Reshaping a minibinder against a Burkholderia immunity protein

The starting design is a 68-residue minibinder that meets its target, an Immunity protein 30 domain-containing protein from Burkholderia, in two places. The end of its first helix and the following loop lie along one patch, while its third helix rests against another.

Target: MTTAADQIIAALNAFVADSDSDTRNVRDLYDILGDTFQMLPVEDKIRVVPAMFDIMERAPDADLGSPGPLVHAIESLGIAAYEQRLIESVRNRPMYLNLWMVNRILNANTNTTERAPLLNLLRGVREHPLAANVIQEAERFLEHQEKCSEG

Starting design: DELEERIINLFANNPSPASPEPVKKSEEEKKEIYGLYDAFKERFKKNGSAKAADLLREFEYFLKQYVD

All structures and binding effects here are model predictions, and experiments might disagree. Each design makes substitutions in the incumbent, the best binder so far, and is compared with it.

Q: Binder Arg57, in the third helix, leans on target Tyr30. Does p.Arg57Gly improve or worsen predicted binding?

A: It worsens it. Glycine makes no lasting contact, probably leaving the aromatic ring uncovered, and it may also loosen the helix.

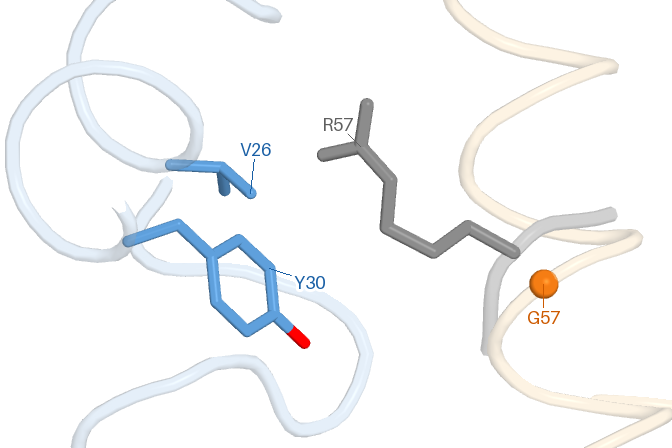
p.Arg57Gly near target Val26 and Tyr30, with the old side chain gray, the new one orange and target residues blue. These views use one predicted model apiece and draw its polar contacts as dashes; the text follows the consensus of the predictions, so the two can differ.

Q: Binder Ile8 grazes target Tyr96, Asp54 grazes target Asp22, Thr23 and Val26, and loop residue Pro15 contacts target Arg104, Asn107 and Ala108. Do p.Ile8Tyr, p.Pro15Gln and p.Asp54Tyr make the modelled association less stable?

A: Yes. Tyr8 reaches target Ser66, Tyr54 meets Val26 and Gln15 keeps proline's partners, but binder Ser16 loses its hydrogen bond to target Tyr82. No single substitution can be blamed.

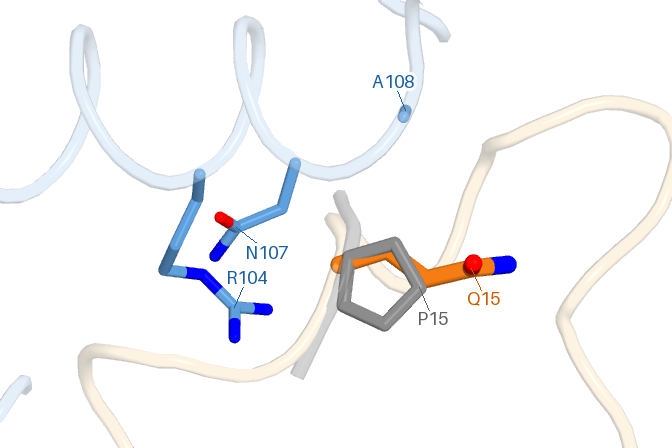
p.Pro15Gln beside target Arg104, Asn107 and Ala108.

Q: Binder Asn13, ending the first helix, touches target His144 and hydrogen-bonds to Asn107 through its backbone. Is p.Asn13Phe predicted to give a stronger binder, a weaker binder or no change?

A: A weaker binder. The ring adds target Asn103 and Phe141, but binder Ser16 lets go of target Ile79 and Tyr82. The bulk may displace the loop.

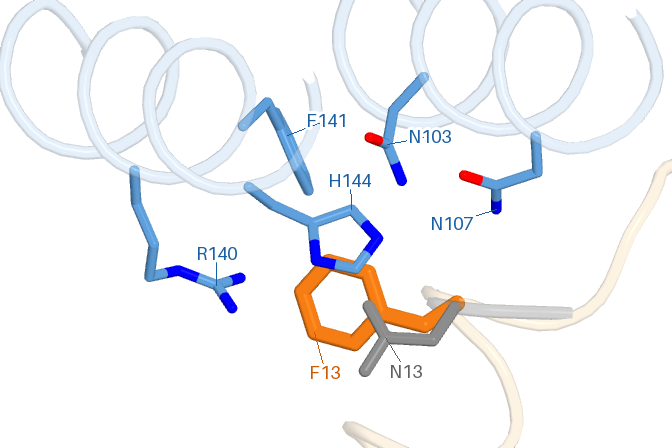
p.Asn13Phe among target Asn103, Phe141 and His144.

Q: Binder Asp54, in the third helix, only brushes target Asp22, Thr23 and Val26. Would predicted binding be better or worse after p.Asp54Leu?

A: Better, and this becomes the incumbent. Leucine settles against Thr23 and Val26, although binder Ala50 leaves Thr23. A hydrophobic side chain likely suits this surface, and it removes a negative charge near Asp22.

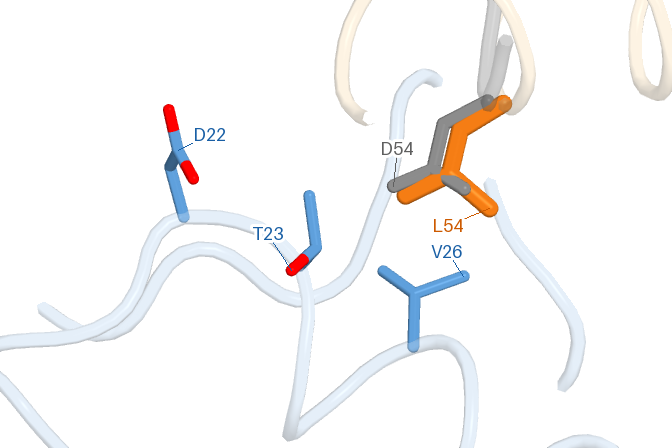
p.Asp54Leu beside target Asp22, Thr23 and Val26.

Q: In the binder's loop, Asn14's backbone bonds to target Arg104 and Asn107, Ser16 touches target Ile79 and bonds to Tyr82 and Arg104, and Ala18 skims Ile79. Do p.Asn14Gln, p.Ser16Pro and p.Ala18Val improve or worsen computed binding?

A: They improve it, and all are carried forward. Gln14 keeps the backbone bonds, Pro16 trades hydrogen bonds for a seat among target Glu75, Ile79, Arg104 and Ile105, and Val18 reaches target Ser76 and Gly78. A stiffer, snugger loop may explain their joint gain.

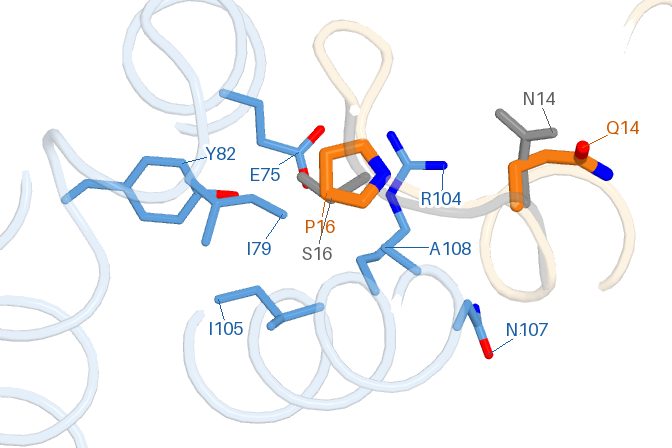
p.Ser16Pro and p.Asn14Gln near target Glu75, Ile79, Arg104 and Asn107.

Q: Binder Asn13 touches target His144, Pro16 sits by target Ile79, and Lys51 touches target Asp22 and forms a salt bridge with Asp63. Do p.Asn13Ser, p.Pro16Asp and p.Lys51Met destabilize the predicted association?

A: Yes, greatly. Ser13 leaves His144, Met51 cannot form the salt bridge, and Asp16 fills less of proline's site. Binder Gln14 and Pro15 also lose their backbone bonds to target Arg104. Any of these could contribute.

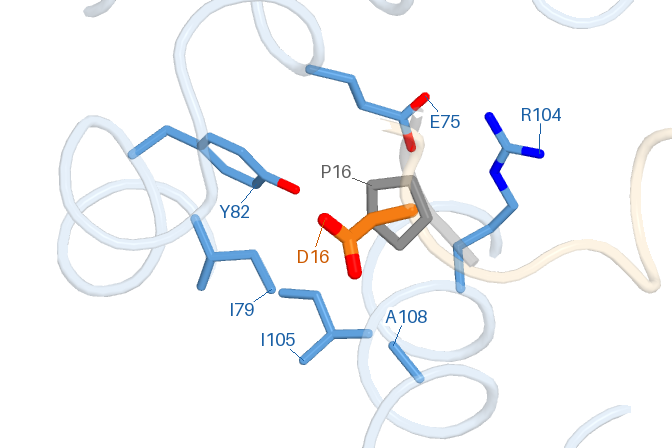
p.Pro16Asp among target Glu75, Ile79 and Arg104.

Q: Binder Ile8 grazes target Tyr96, Gln14 bonds to target Arg104 and Asn107, and third-helix Glu58 hydrogen-bonds to target Tyr30, His72 and Gly68's backbone. Which bin fits the prediction for p.Ile8Phe, p.Gln14Arg and p.Glu58Ile: stronger, weaker or unchanged?

A: Much weaker, with no reliable placement of the binder. Isoleucine cannot make glutamate's hydrogen bonds, a plausible cause, though the other substitutions may matter too.

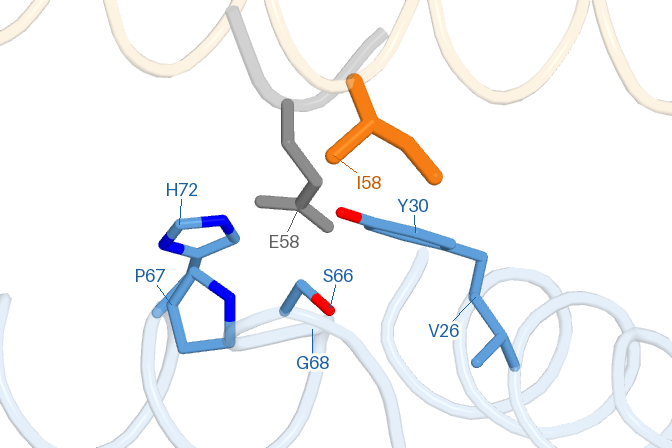
p.Glu58Ile, laid onto the earlier design's pose, near target Tyr30, Gly68 and His72.

Q: The backbones of binder Phe11 and Pro15 bond to target Arg104, and Leu54 covers target Thr23 and Val26. Would the modelled binder do better or worse after p.Phe11Tyr, p.Pro15Glu and p.Leu54Gly?

A: Far worse, apparently. Its position is too uncertain to read contacts from. Removing leucine's side chain and proline's rigidity could weaken both patches at once.

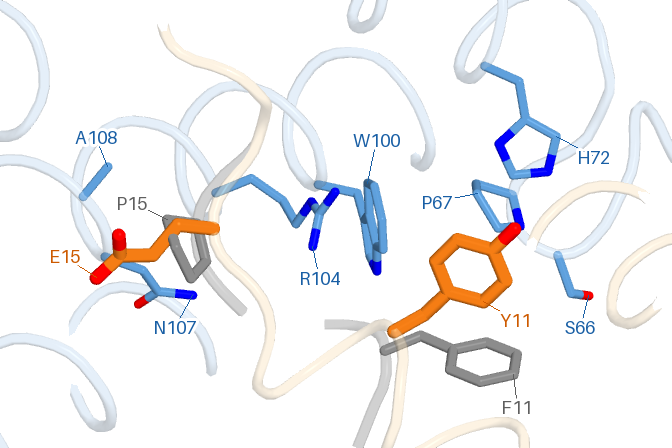
p.Phe11Tyr and p.Pro15Glu near target Trp100, Arg104 and Asn107.

Q: Binder Glu58 touches target Ser66 and bonds to Tyr30, Gly68 and His72. Does p.Glu58Phe alone improve or worsen predicted binding?

A: It worsens it sharply, leaving no trustworthy bound arrangement. As with isoleucine, a hydrophobic group replaces a hydrogen-bond acceptor, which suggests this site needs a polar partner.

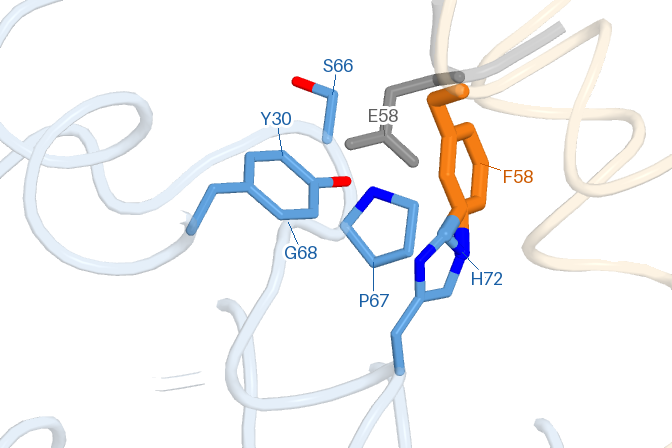
p.Glu58Phe near target Tyr30, Ser66 and His72.

Q: Binder Asn13 meets target His144, Leu54 meets target Thr23 and Val26, and third-helix Tyr61 meets target His72. Do p.Asn13Tyr, p.Leu54Thr and p.Tyr61Leu make the computed association less stable?

A: Yes, much less stable. Tyr13 adds target Phe141, but Thr54 only skims Thr23 and Leu61 has no regular partner. Thinner contact along the third helix probably contributes.

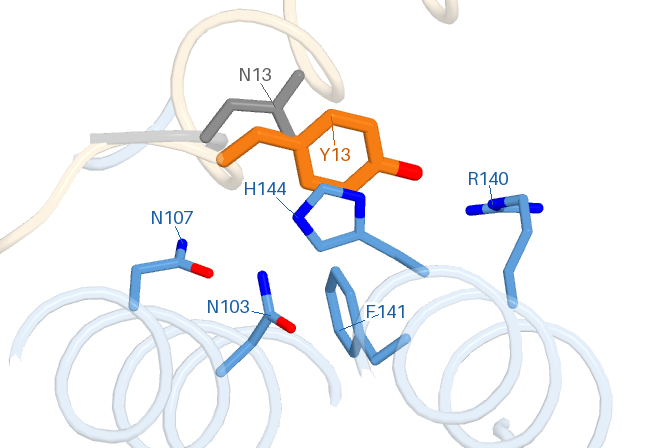
p.Asn13Tyr beside target Asn107, Phe141 and His144.

Q: Binder Ile8, Ser19 and Leu55 lightly touch target Tyr96, Ala108 and Ser66, respectively. How would you sort the prediction for p.Ile8Val, p.Ser19Thr and p.Leu55Met: stronger, weaker or no change?

A: Essentially no change, so the incumbent stays. Thr19 sits more firmly against Ala108 and the others remain marginal, as might be expected of conservative swaps at the rim.

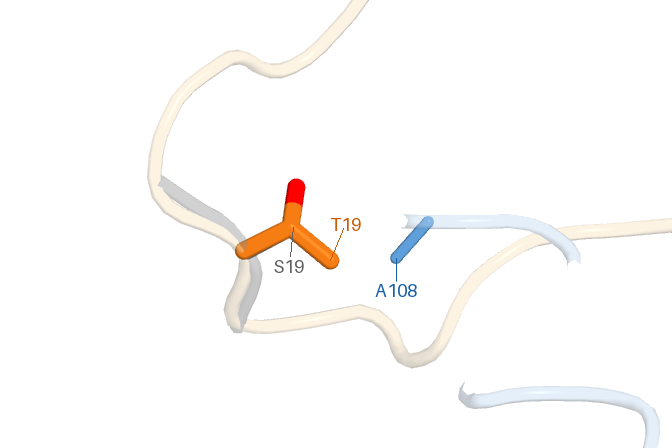
p.Ser19Thr beside target Ala108.

Q: Binder Pro16 nestles by target Glu75 and Ile79, Lys51 pairs with target Asp63, and Leu54 covers target Thr23 and Val26. Is predicted binding better or worse after p.Pro16Asp, p.Lys51Arg and p.Leu54Val?

A: Worse. Arg51 and Val54 keep their partners, which casts suspicion on Asp16. It bonds to target Tyr82 but brings a like charge close to Glu75, and neighbouring backbone bonds to target Arg104 and Asn107 disappear.

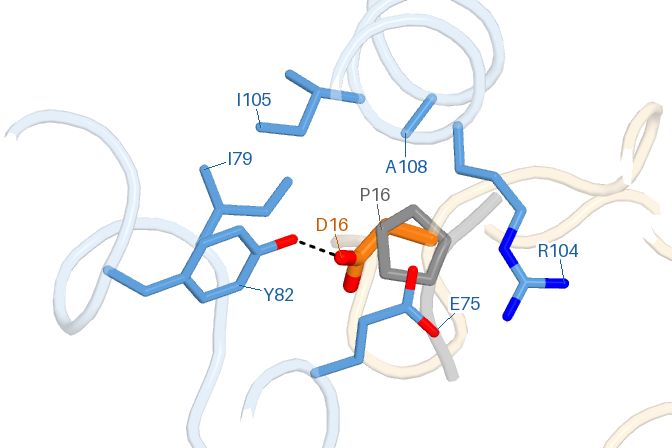
p.Pro16Asp near target Glu75, Tyr82 and Arg104.

Q: Binder Ile8 brushes target Tyr96, loop residue Ser26 has no consistent contact, and Arg57 leans on target Tyr30. Do p.Ile8Tyr, p.Ser26Thr and p.Arg57Leu improve or worsen modelled binding?

A: They improve it, and all join the incumbent. Tyr8 reaches target Ser66, Thr26 stays off the interface, and both Leu57 and binder Tyr61 now lie against Tyr30. Credit cannot be divided, but set beside glycine, leucine suggests position 57 needs bulk more than charge.

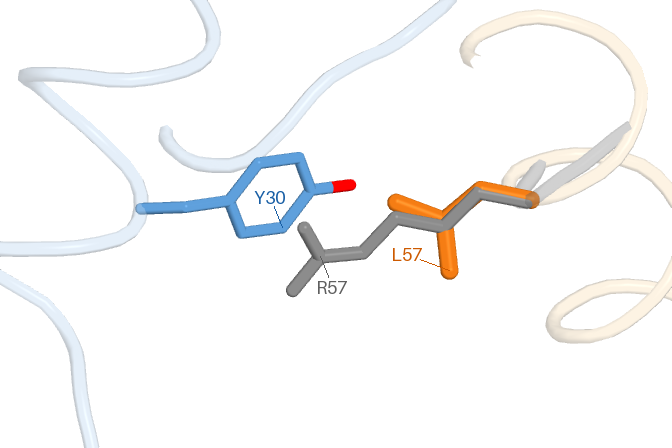
p.Arg57Leu beside target Tyr30.

Q: The backbones of binder Phe11 and Gln14 bond to target Arg104 and Asn107, respectively, and Pro16 sits by target Ile79 and Ile105. Do p.Phe11Ile, p.Gln14Asn and p.Pro16His destabilize the predicted complex?

A: Yes, severely. Ile11 adds target Trp100, Asn14 keeps its bond and His16 bonds to target Tyr82, yet binder Ala12, Asn13 and Pro15 lose backbone bonds to Asn107 or Arg104. As in the aspartate designs, replacing proline may shift the loop.

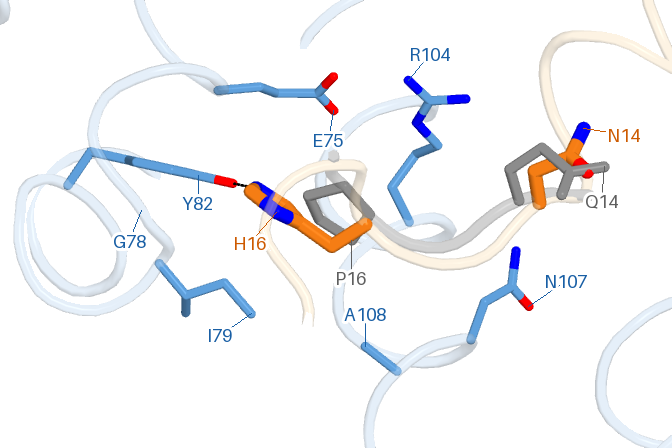
p.Pro16His and p.Gln14Asn near target Tyr82, Arg104 and Asn107.

Q: Binder Val18 touches target Ser76 and Gly78, Lys51 pairs with target Asp63, and Tyr61 touches target Tyr30 and His72. Are p.Val18Met, p.Lys51Tyr and p.Tyr61Trp predicted to leave the binder stronger, weaker or unchanged?

A: Far weaker. Met18 loses Gly78, Tyr51 has no salt bridge, and neither Trp61 nor binder Leu57 covers Tyr30. These losses presumably outweigh binder Tyr8's new contacts with target Trp100 and Glu137.

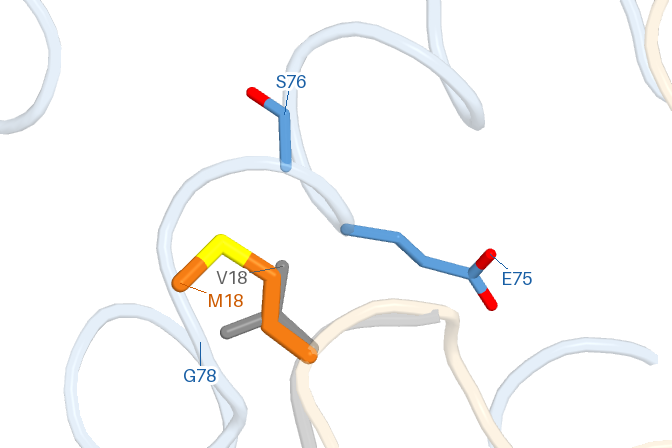
p.Val18Met near target Glu75, Ser76 and Gly78.

Q: Binder Tyr8 touches target Ser66, Pro15 contacts target Arg104, Asn107 and Ala108, and third-helix Tyr66 hydrogen-bonds to Arg104. Would computed binding be better or worse after p.Tyr8Phe, p.Pro15Met and p.Tyr66Trp?

A: Much worse. Phe8 and Met15 keep the same partners, while Trp66 no longer holds the target. The lost hydrogen bond is the visible suspect, though a floppier loop could also matter.

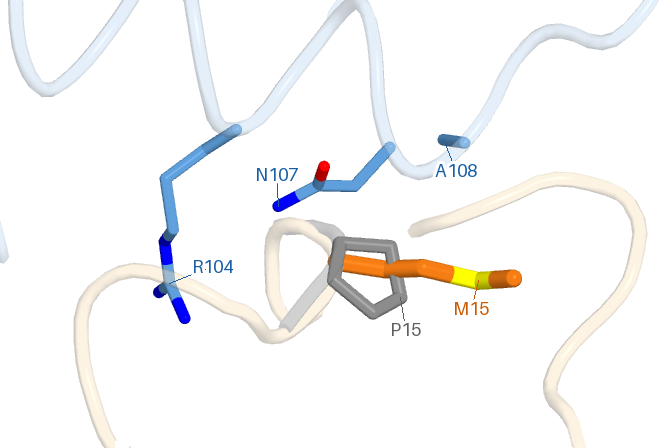
p.Pro15Met beside target Arg104, Asn107 and Ala108.

The best design overall carries p.Ile8Tyr, p.Asn14Gln, p.Ser16Pro, p.Ala18Val, p.Ser26Thr, p.Asp54Leu and p.Arg57Leu. It is predicted to bind far better than the start, with a confidently modelled interface.

Final design: DELEERIYNLFANQPPPVSPEPVKKTEEEKKEIYGLYDAFKERFKKNGSAKAALLLLEFEYFLKQYVD

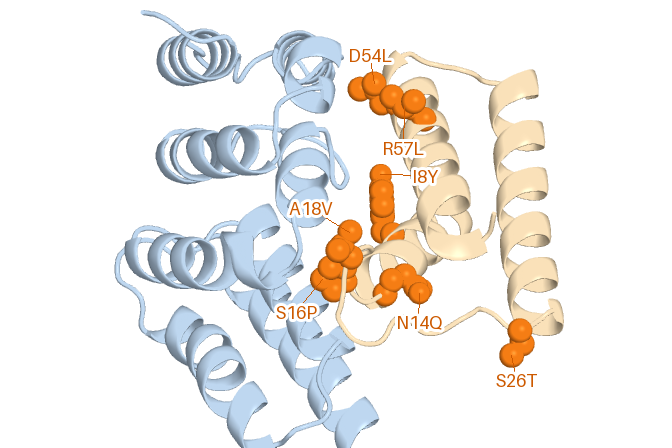
The final complex, with the target pale blue, the binder pale orange and side chains that differ from the start as orange spheres.

Against this target, the predictions favor a binder whose backbone at positions 11 to 15 hydrogen-bonds to target Asn103, Arg104 and Asn107, followed by a compact, rigid loop with Pro15, Pro16 and Val18. Along the third helix, they favor leucine at 54 over target Thr23 and Val26, Leu57 and Tyr61 over target Tyr30, and above all the polar Glu58 among target Tyr30, Gly68 and His72. A positive charge at 51 for target Asp63 and tyrosine at 66 for target Arg104 also look worth keeping, though these preferences, like those in the loop, come from combined substitutions.

The predictions disfavor hydrophobic residues at 58, glycine at 57 and aromatic rings at 13. With less certainty, they also argue against aspartate or histidine at 16 and small polar residues at 54. Extra side-chain contacts do not appear to pay when the loop loses its grip in exchange.